# An antibody against a helix-turn-helix protein

The target is a helix-turn-helix domain-containing protein from Roseobacteraceae.

Target sequence (residues cited without a prefix): MLLPSTDVQINREKHAKIKYLLDLAGSSFSDLASSLALSPSTISSVSLGRSRSRRVEKAISERIGVPESELWPERMADKSEDAA

Starting antibody Fv (heavy chain H: and light chain L:, each numbered sequentially): VH: QVQLQESGPGLVKPSETLSLTCTVSGGSITSRRYGWGWIRQPPGKGLEWIGSIHHGGRTVYNPSLKSRVTISVDTSKNQFSLKMNSMTAADTAVYYCAREPITISSGGTPRLLLYFDYWGQGTLVTVSS VL: QSALTQPPSVSGAPGQRVAISCTGSSALIGPYNSVHWYQQLPRTAPKLLIYGSTSRPSGVPDRFSGSQSGTSASLVITGLQPEDEADYFCQSLGPLDLDSVFGTGTKVTVL

A model of the two together, with the target as the first chain:
């Protein structure tokens, strides 16, 4: 199942939760960016849902201890559709 | 040794607001290493988490109570507080405050651990007319 | 919001082994959650017994041990003693919203 519209869906609530969980874990978008050799704006863009990156999504999921399937349920649908 | 002590009224009338304060001694309430939680226990029943407050004033609440609960910190008094609106008889319980270490597991994938290591002795709050 | 289920009671004679289960959905007990355990002696506050599924705080006897597998966690008491007669609660955390959930509680009776 792909996103049903042509517009990119920004999720500010999930983004705020990701930032909060990173902070509690003693981390940040900057720390993730450094470990991945990416810019902090790239991490933030994936967290907001403005862009997609399996590599960044996995890194966020592992750092905060939340399954990718809970953070990005739409990616699971996309993966299923692409595979078919 | 960190110690926590609840204080506040033991009796609250129906529909009124409960206000409880937890005084922390032997440690700083502003430490980023710890959050601070409220847990209650109706007589003869189990434990129910009410909510926690973390560094930067961020709060998380039990979804079933969220609409009527506020947790806050007074750093000048080394205290944190619970305010719960619209009390009913079902809210009669022993109320505990507790310290919540913010711990990162060290094996495998790092993960956040939140649990309650030191508890106050608890204070009974009765809601009756 | 989700429940962590424990047996209401277990019993054993002094010196025996008792086990207390804590079961829940995969959102509450799974690869991204840890389970914590508390002992509550009669008319006292809960005391942390196990954290991170398996770790004992300083001062907790090694006859208490914890484990986690699948959607279940277990607290085991070996060499059961009369002072172990208490209520025991598990606790876990919803990963995204940090909703802390306590189990239903288990009364341990020493025969």
């Amino acid at each position: 199942m792909l996103l049903p519209s042509t517009d990119v869906q920004i999720n500010r609530e999930k983004h705020a939760k990701i930032k909060y969980l990173l902070d509690l874990a003693g981390s940040s978008f900057s720390d993730l960016a450094s470990s991945l050799a990416l810019s902090p704006s790239t991490i933030s863009s994936v967290s907001l849902g403005r862009s997609r990156s399996r590599r960044v999504e996995k890194a966020i999921s592992e750092r905060i201890g939340v399954p990718e399937s809970e953070l990005w349920p739409e990616r699971m649908a996309d993966k299923s559709e692409d595979a078919a | 040794q960190v110690q926590l002590q609840e204080s506040g009224p033991g009796l609250v009338k129906p529909s009124e607001t409960l206000s409880l304060t937890c005084t922390v001694s032997g440690g700083s309430i502003t430490s980023r290493r710890y959050g601070w939680g409220w847990i209650r226990q109706p007589p003869g029943k189990g434990l129910e988490w009410i909510g926690s407050i973390h560094h930067g004033g961020r709060t998380v609440y039990n979804p079933s109570l969220k609409s009527r609960v506020t947790i806050s910190v007074d750093t000048s008094k080394n205290q944190f507080s619970l305010k719960m609106n619209s009390m009913t008889a079902a809210d009669t319980a022993v109320y505990y405050c507790a310290r919540e270490p913010i711990t990162i597991s060290s094996g495998g994938t790092p993960r956040l651990l939140l649990y309650f290591d030191y508890w106050g002795q608890g204070t009974l709050v009765t809601v009756s007319s | 919001q989700s429940a962590l289920t424990q047996p209401p009671s277990v019993s054993g004679a002094p010196g025996q082994r008792v086990a207390i289960s804590c079961t829940g959905s995969s959102a509450l007990i799974g690869p991204y959650n840890s389970v914590h355990w508390y002992q509550q002696l009669p008319r006292t506050a809960p005391k942390l017994l196990i954290y991170g599924s398996t770790s004992r705080p300083s001062g907790v006897p090694d006859r208490f041990s914890g484990s986690q597998s699948g959607t279940s966690a277990s607290l085991v008491i070996t060499g059961l003693q009369p002072e172990d007669e208490a209520d025991y609660f598990c606790q876990s955390l919803g990963p995204l919203d940090l909703d802390s959930v306590f189990g239903t509680g288990t009364k341990v009776t020493v025969l």

All structures and effects described here are computed predictions of the binding interface, not measurements.

## The light-chain loops and CDR-H3

What happens if L:Tyr32→Ser in CDR-L1 is paired with L:Leu96→Ile in CDR-L3? Predicted binding is weaker. The tyrosine lies along the target's Gly65, Val66 and Pro67 loop, whereas the small serine reaches only Pro67. L:Ile96 keeps the leucine's contact with Lys17 and adds Glu70 and Leu71, and L:Pro95 also meets Glu70. The lost loop coverage may outweigh these gains, though the two changes cannot be separated.

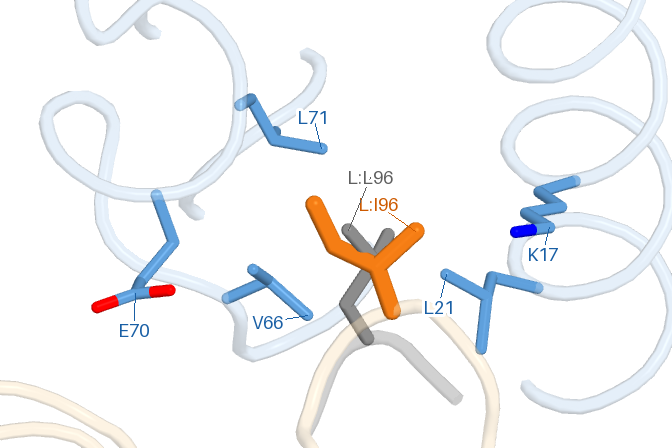
L:Leu96→Ile near Lys17, Glu70 and Leu71, with the old side chain gray, the new one orange and target residues blue. Throughout, dashed lines are the polar contacts of just the one model drawn; the description keeps to bonds found in a majority of the models.

How does the antibody fare with H:Leu112→Val in CDR-H3 alongside L:Leu96→Val? The modelled interaction weakens. The leucines rest against Leu24 and Lys17 respectively, and with valines the complex cannot be placed reliably. Either shorter side chain might fall short of its partner.

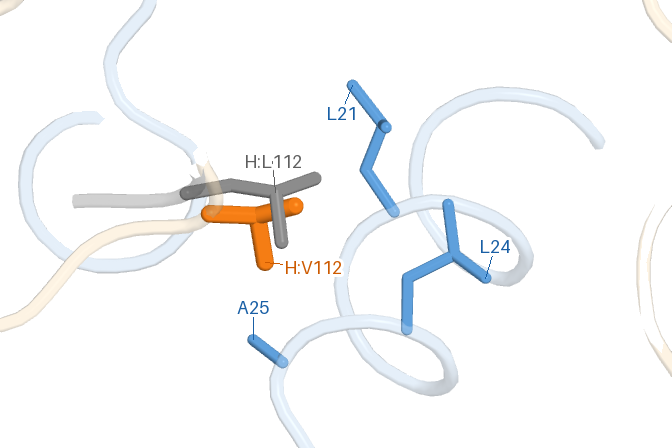
H:Leu112→Val beside Leu21, Leu24 and Ala25.

And L:Tyr32→Asn on its own? This gives weaker predicted binding, with no dependable pose. A small polar amide is probably a poor substitute for a broad ring lying across Gly65, Val66 and Pro67.

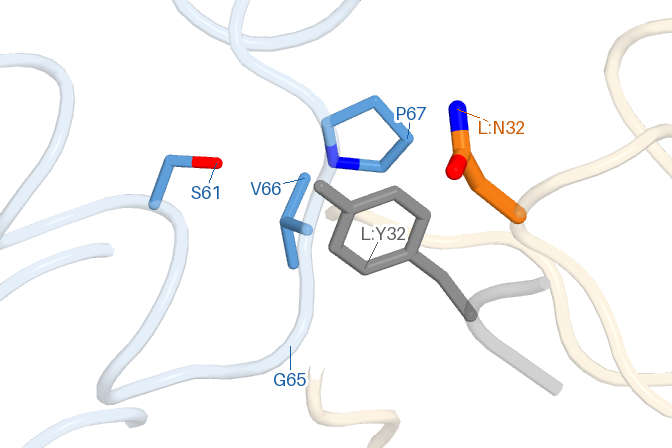
L:Tyr32→Asn beside Gly65, Val66 and Pro67.

## CDR-H1, CDR-H2 and the CDR-L1 tyrosine

Does H:Thr30→Ser in CDR-H1 make a difference? Predicted binding stays about the same, and the change is not kept. Neither residue touches the target consistently, so the missing methyl group appears to matter little.

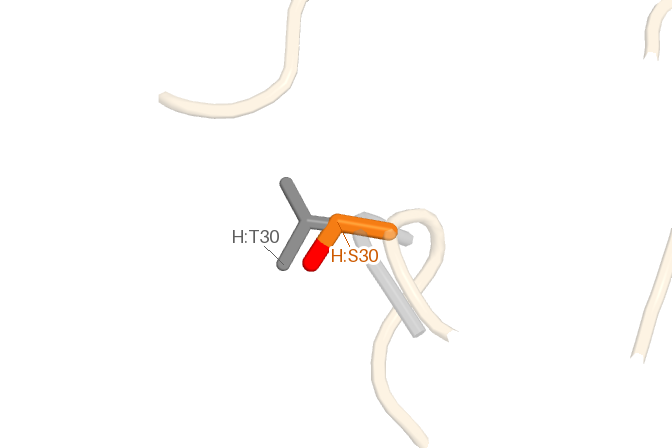
H:Thr30→Ser, with no target residue close enough to draw.

What about L:Tyr32→Leu? The modelled interaction becomes much weaker, and the pose is uncertain. Leucine is hydrophobic, but it is branched where tyrosine is flat. Hydrophobicity alone seems insufficient for covering the Gly65 to Pro67 loop.

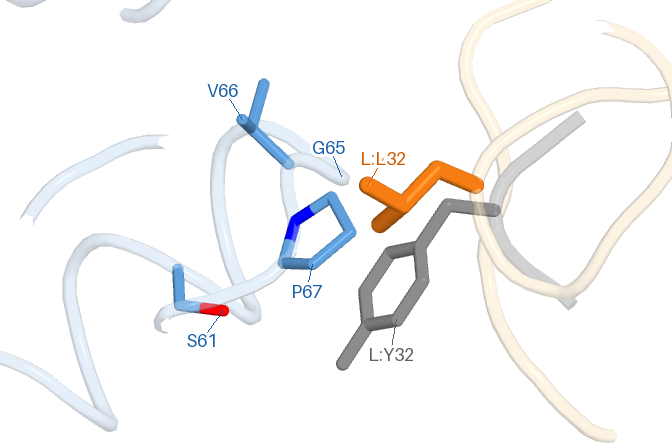
L:Tyr32→Leu, laid onto the parent's pose, near Gly65, Val66 and Pro67.

In CDR-H2, what does H:Arg58→His do? It leaves predicted binding essentially unchanged, so arginine stays. Both side chains lie against Tyr20 on a target helix. Each has a flat, nitrogen-containing group, which may be why either suits that aromatic ring.

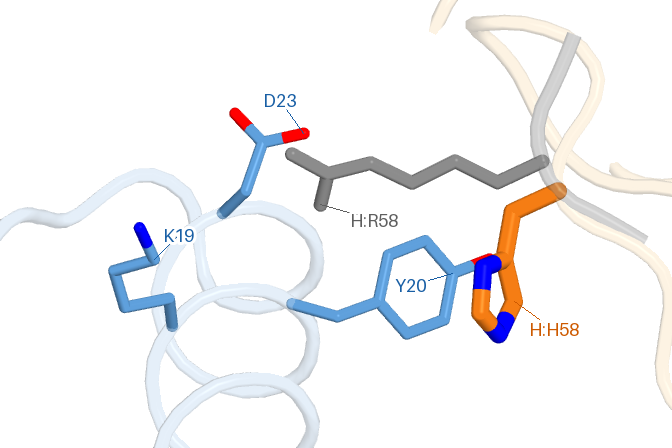
H:Arg58→His beside Lys19, Tyr20 and Asp23.

How does L:Tyr32→Met compare with the parent sequence? Its predicted binding is weaker, and no trustworthy pose emerges. Methionine is long and flexible but lacks a rigid face to lay on the target loop. Asparagine, leucine and methionine have each fallen short alone, which suggests that the ring matters.

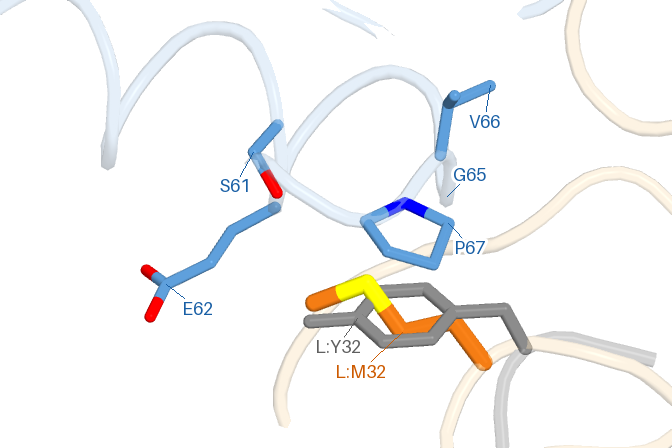
L:Tyr32→Met beside Gly65, Val66 and Pro67.

## The surface around Lys17, Tyr20 and Leu24

What comes of combining H:Thr30→Asn with L:Leu96→Tyr? The modelled interaction gets stronger, and this variant becomes the parent sequence. Where leucine meets only Lys17, L:Tyr96 makes a backbone hydrogen bond to that residue and nestles against Lys17, Leu21, Val66, Glu70 and Leu71. Neighbouring L:Asp97 gives up its salt bridge to Lys17.

H:Asn30, like the threonine, has no lasting contact. A large ring spanning the target's helices and loop is therefore the likelier explanation, but neither change is tested alone.

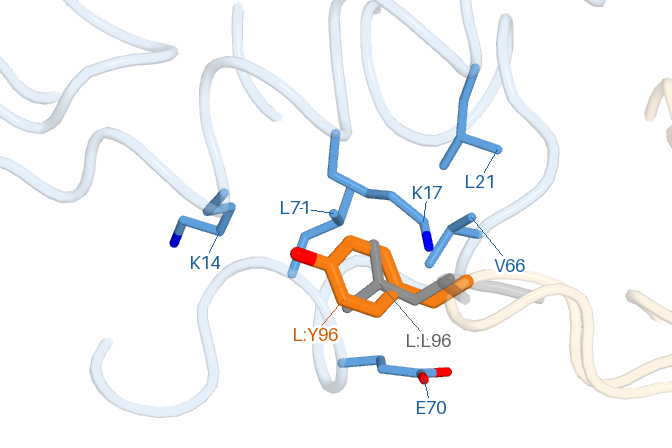
L:Leu96→Tyr among Lys17, Leu21, Val66, Glu70 and Leu71.

From this parent, where do H:Leu112→Ile and L:Tyr32→Glu lead? Predicted binding is far weaker, and the docking is unreliable. Isoleucine branches closer to the backbone than the leucine that meets Leu24, while glutamate puts a charge where the ring covers an uncharged loop. The glutamate fits the earlier pattern at L:32, although either change could contribute.

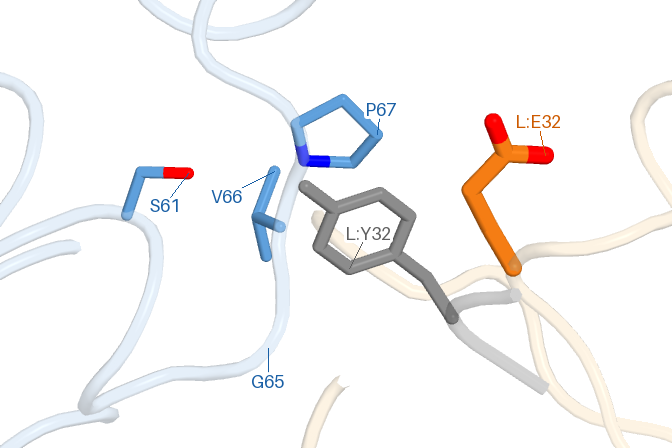
L:Tyr32→Glu near Gly65, Val66 and Pro67.

Suppose H:Arg58→Leu comes with H:Ile102→Thr in CDR-H3: what then? The modelled interaction weakens sharply, leaving no convincing pose. In the current parent, H:Arg58 both leans on Tyr20 and forms a salt bridge with Asp23, and H:Ile102 presses against Leu24. Leucine offers neither a flat group nor a polar one, and threonine brings a hydroxyl to a hydrophobic contact. Either could be costly.

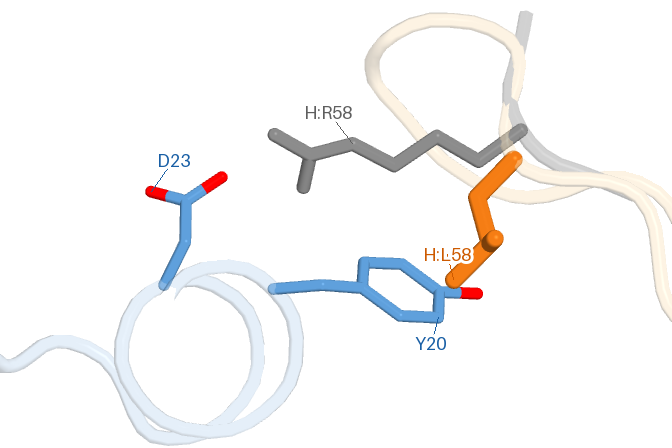
H:Arg58→Leu, laid onto the parent's pose, beside Tyr20 and Asp23.

## CDR-L3 and the heavy-chain hydrophobic contacts

What is the effect of L:Asp97→Tyr in CDR-L3? Predicted binding gets weaker. The aspartate only grazes Lys17, while the tyrosine reaches Val66, and the antibody shifts. H:His54 gains packing on Tyr20, but H:His55 loses a hydrogen bond to Asp23, L:Tyr32 leaves Val66 and L:Tyr96 leaves Leu21. The new contacts apparently cost more than they bring.

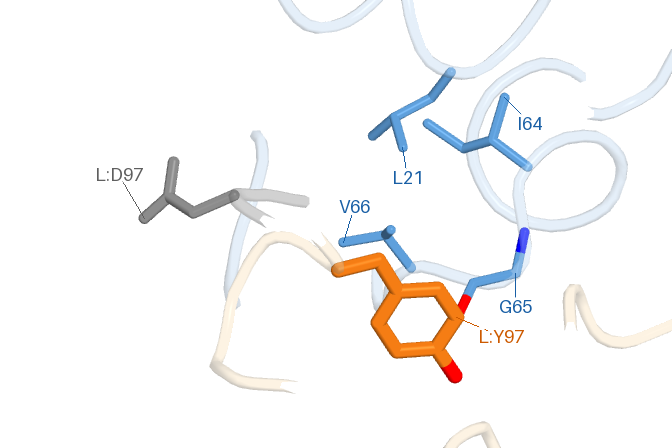
L:Asp97→Tyr, with the old binder laid onto the new pose, near Leu21, Ile64 and Val66.

How do H:Val60→Thr in CDR-H2 and H:Ile102→Val work together? The result is a much weaker modelled interaction, without a reliable pose. H:Val60 merely brushes Tyr20, whereas H:Ile102 sits against Leu24. Both variants that shorten this isoleucine fare badly, hinting that its reach matters, but each carries a second change.

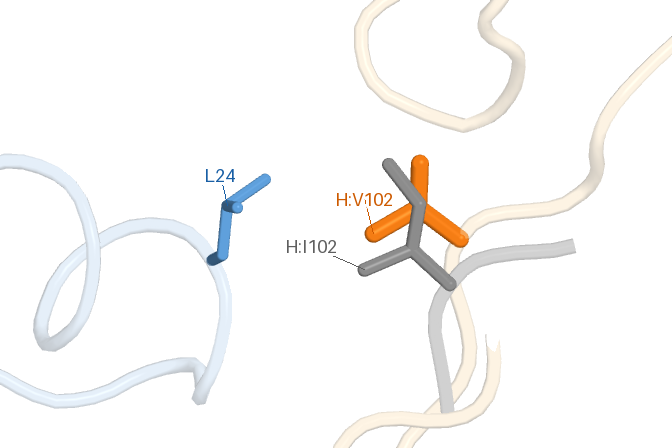
H:Ile102→Val beside Leu24.

What follows from the adjacent changes L:Asp97→Ala and L:Leu98→Phe? Predicted binding weakens. Alanine makes no steady contact, and phenylalanine lies against Lys17 and Leu21 where leucine meets Tyr20 and Leu21. As the pose moves, H:Thr109 picks up Glu62, H:Leu112 picks up Ala25 and L:Ala27 picks up Glu70. However, L:Tyr32 loses Val66, and L:Tyr96 loses both its hydrogen bond and its packing with Lys17. The added ring may crowd L:Tyr96, though the alanine could also play a part.

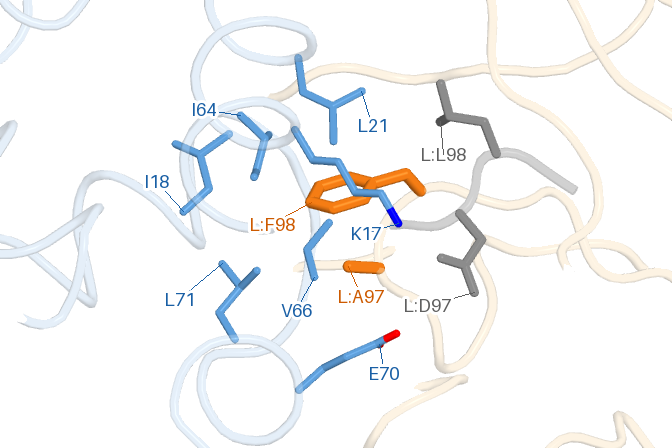
L:Leu98→Phe and L:Asp97→Ala near Lys17, Leu21 and Val66.

## The CDR-H3 and CDR-L3 loops

What does H:Ile104→Val do in CDR-H3? Predicted binding is stronger, and the change is carried forward. Both residues touch Ala25, so the contacts do not explain the gain. The smaller side chain may simply sit more comfortably against the helix.

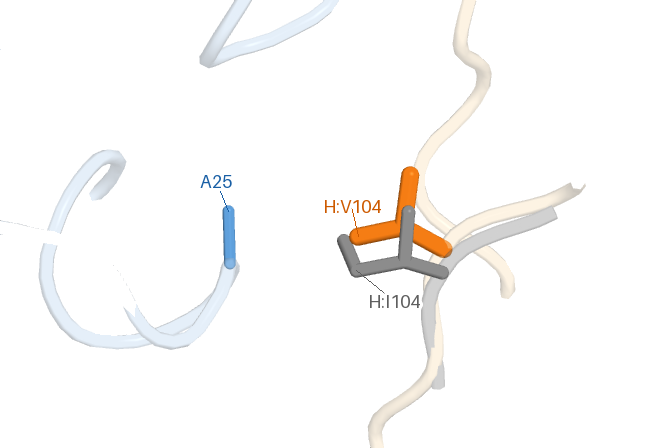
H:Ile104→Val beside Ala25.

And L:Gly94→Pro in CDR-L3? The modelled interaction strengthens, so proline joins the parent sequence. Neither residue contacts the target steadily, and L:Leu98 even loses its contact with Tyr20. Proline restricts the backbone far more than glycine does, so it may hold the loop bearing L:Pro95 and L:Tyr96 in a useful shape.

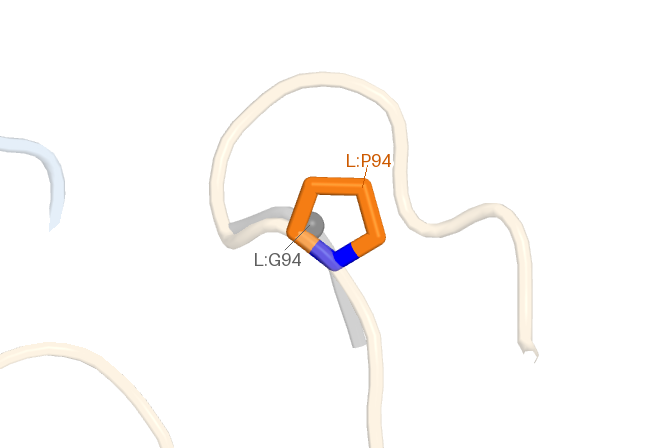
L:Gly94→Pro, with no target residue close enough to draw.

How does the complex respond to L:Leu98→Asp? Predicted binding becomes far weaker, and the change is dropped. Hydrophobic packing on Leu21 gives way to a negative charge near the equally negative Glu70. The antibody shifts, bringing H:Thr109 to Glu62, H:Arg111 to Gly65 and H:Leu112 to Leu21. Meanwhile H:Arg32 loses its salt bridge with Asp23, and L:Tyr32 slips off Gly65 and Val66. Repulsion and lost packing probably both contribute.

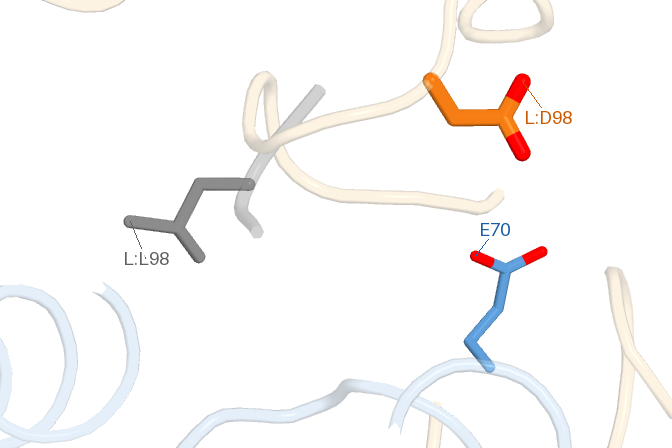
L:Leu98→Asp, with the old binder laid onto the new pose, near Glu70.

## The interface as a whole

The best design carries H:Thr30→Asn, H:Ile104→Val, L:Gly94→Pro and L:Leu96→Tyr. Its interface is modelled with confidence, and its predicted binding is far stronger than that of the starting antibody.

Its sequence is: VH: QVQLQESGPGLVKPSETLSLTCTVSGGSINSRRYGWGWIRQPPGKGLEWIGSIHHGGRTVYNPSLKSRVTISVDTSKNQFSLKMNSMTAADTAVYYCAREPITVSSGGTPRLLLYFDYWGQGTLVTVSS VL: QSALTQPPSVSGAPGQRVAISCTGSSALIGPYNSVHWYQQLPRTAPKLLIYGSTSRPSGVPDRFSGSQSGTSASLVITGLQPEDEADYFCQSLPPYDLDSVFGTGTKVTVL

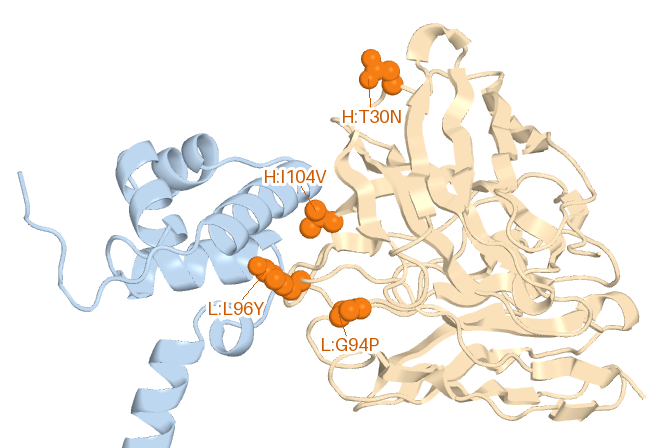
The final complex, with the target pale blue, the binder pale orange and the side chains that differ from the start as orange spheres.

So what does this target want? On the light chain, the predictions favor tyrosine at L:32 to cover Gly65, Val66 and Pro67, with L:Pro95 also against Val66. They favor proline at L:94 and leucine at L:98 against Leu21. The preferred design also has tyrosine at L:96, reaching Lys17, Leu21, Val66 and Leu71, though that change is never tested alone.

On the heavy chain, the favored arrangement has hydrophobic H:Ile102 and H:Leu112 against Leu24, and a compact valine at H:104 against Ala25. H:Arg32 supplies a positive charge for Asp23. Tyr20 takes a hydrogen bond from H:His54 and packing from a flat side chain at H:58, either arginine or histidine.

The predictions argue against non-aromatic replacements at L:32, a negative charge at L:98, and extra rings at L:97 or L:98 that may unseat the two tyrosines. On the less direct evidence of paired changes, they also discourage shortening or reshaping the side chains that meet Leu24.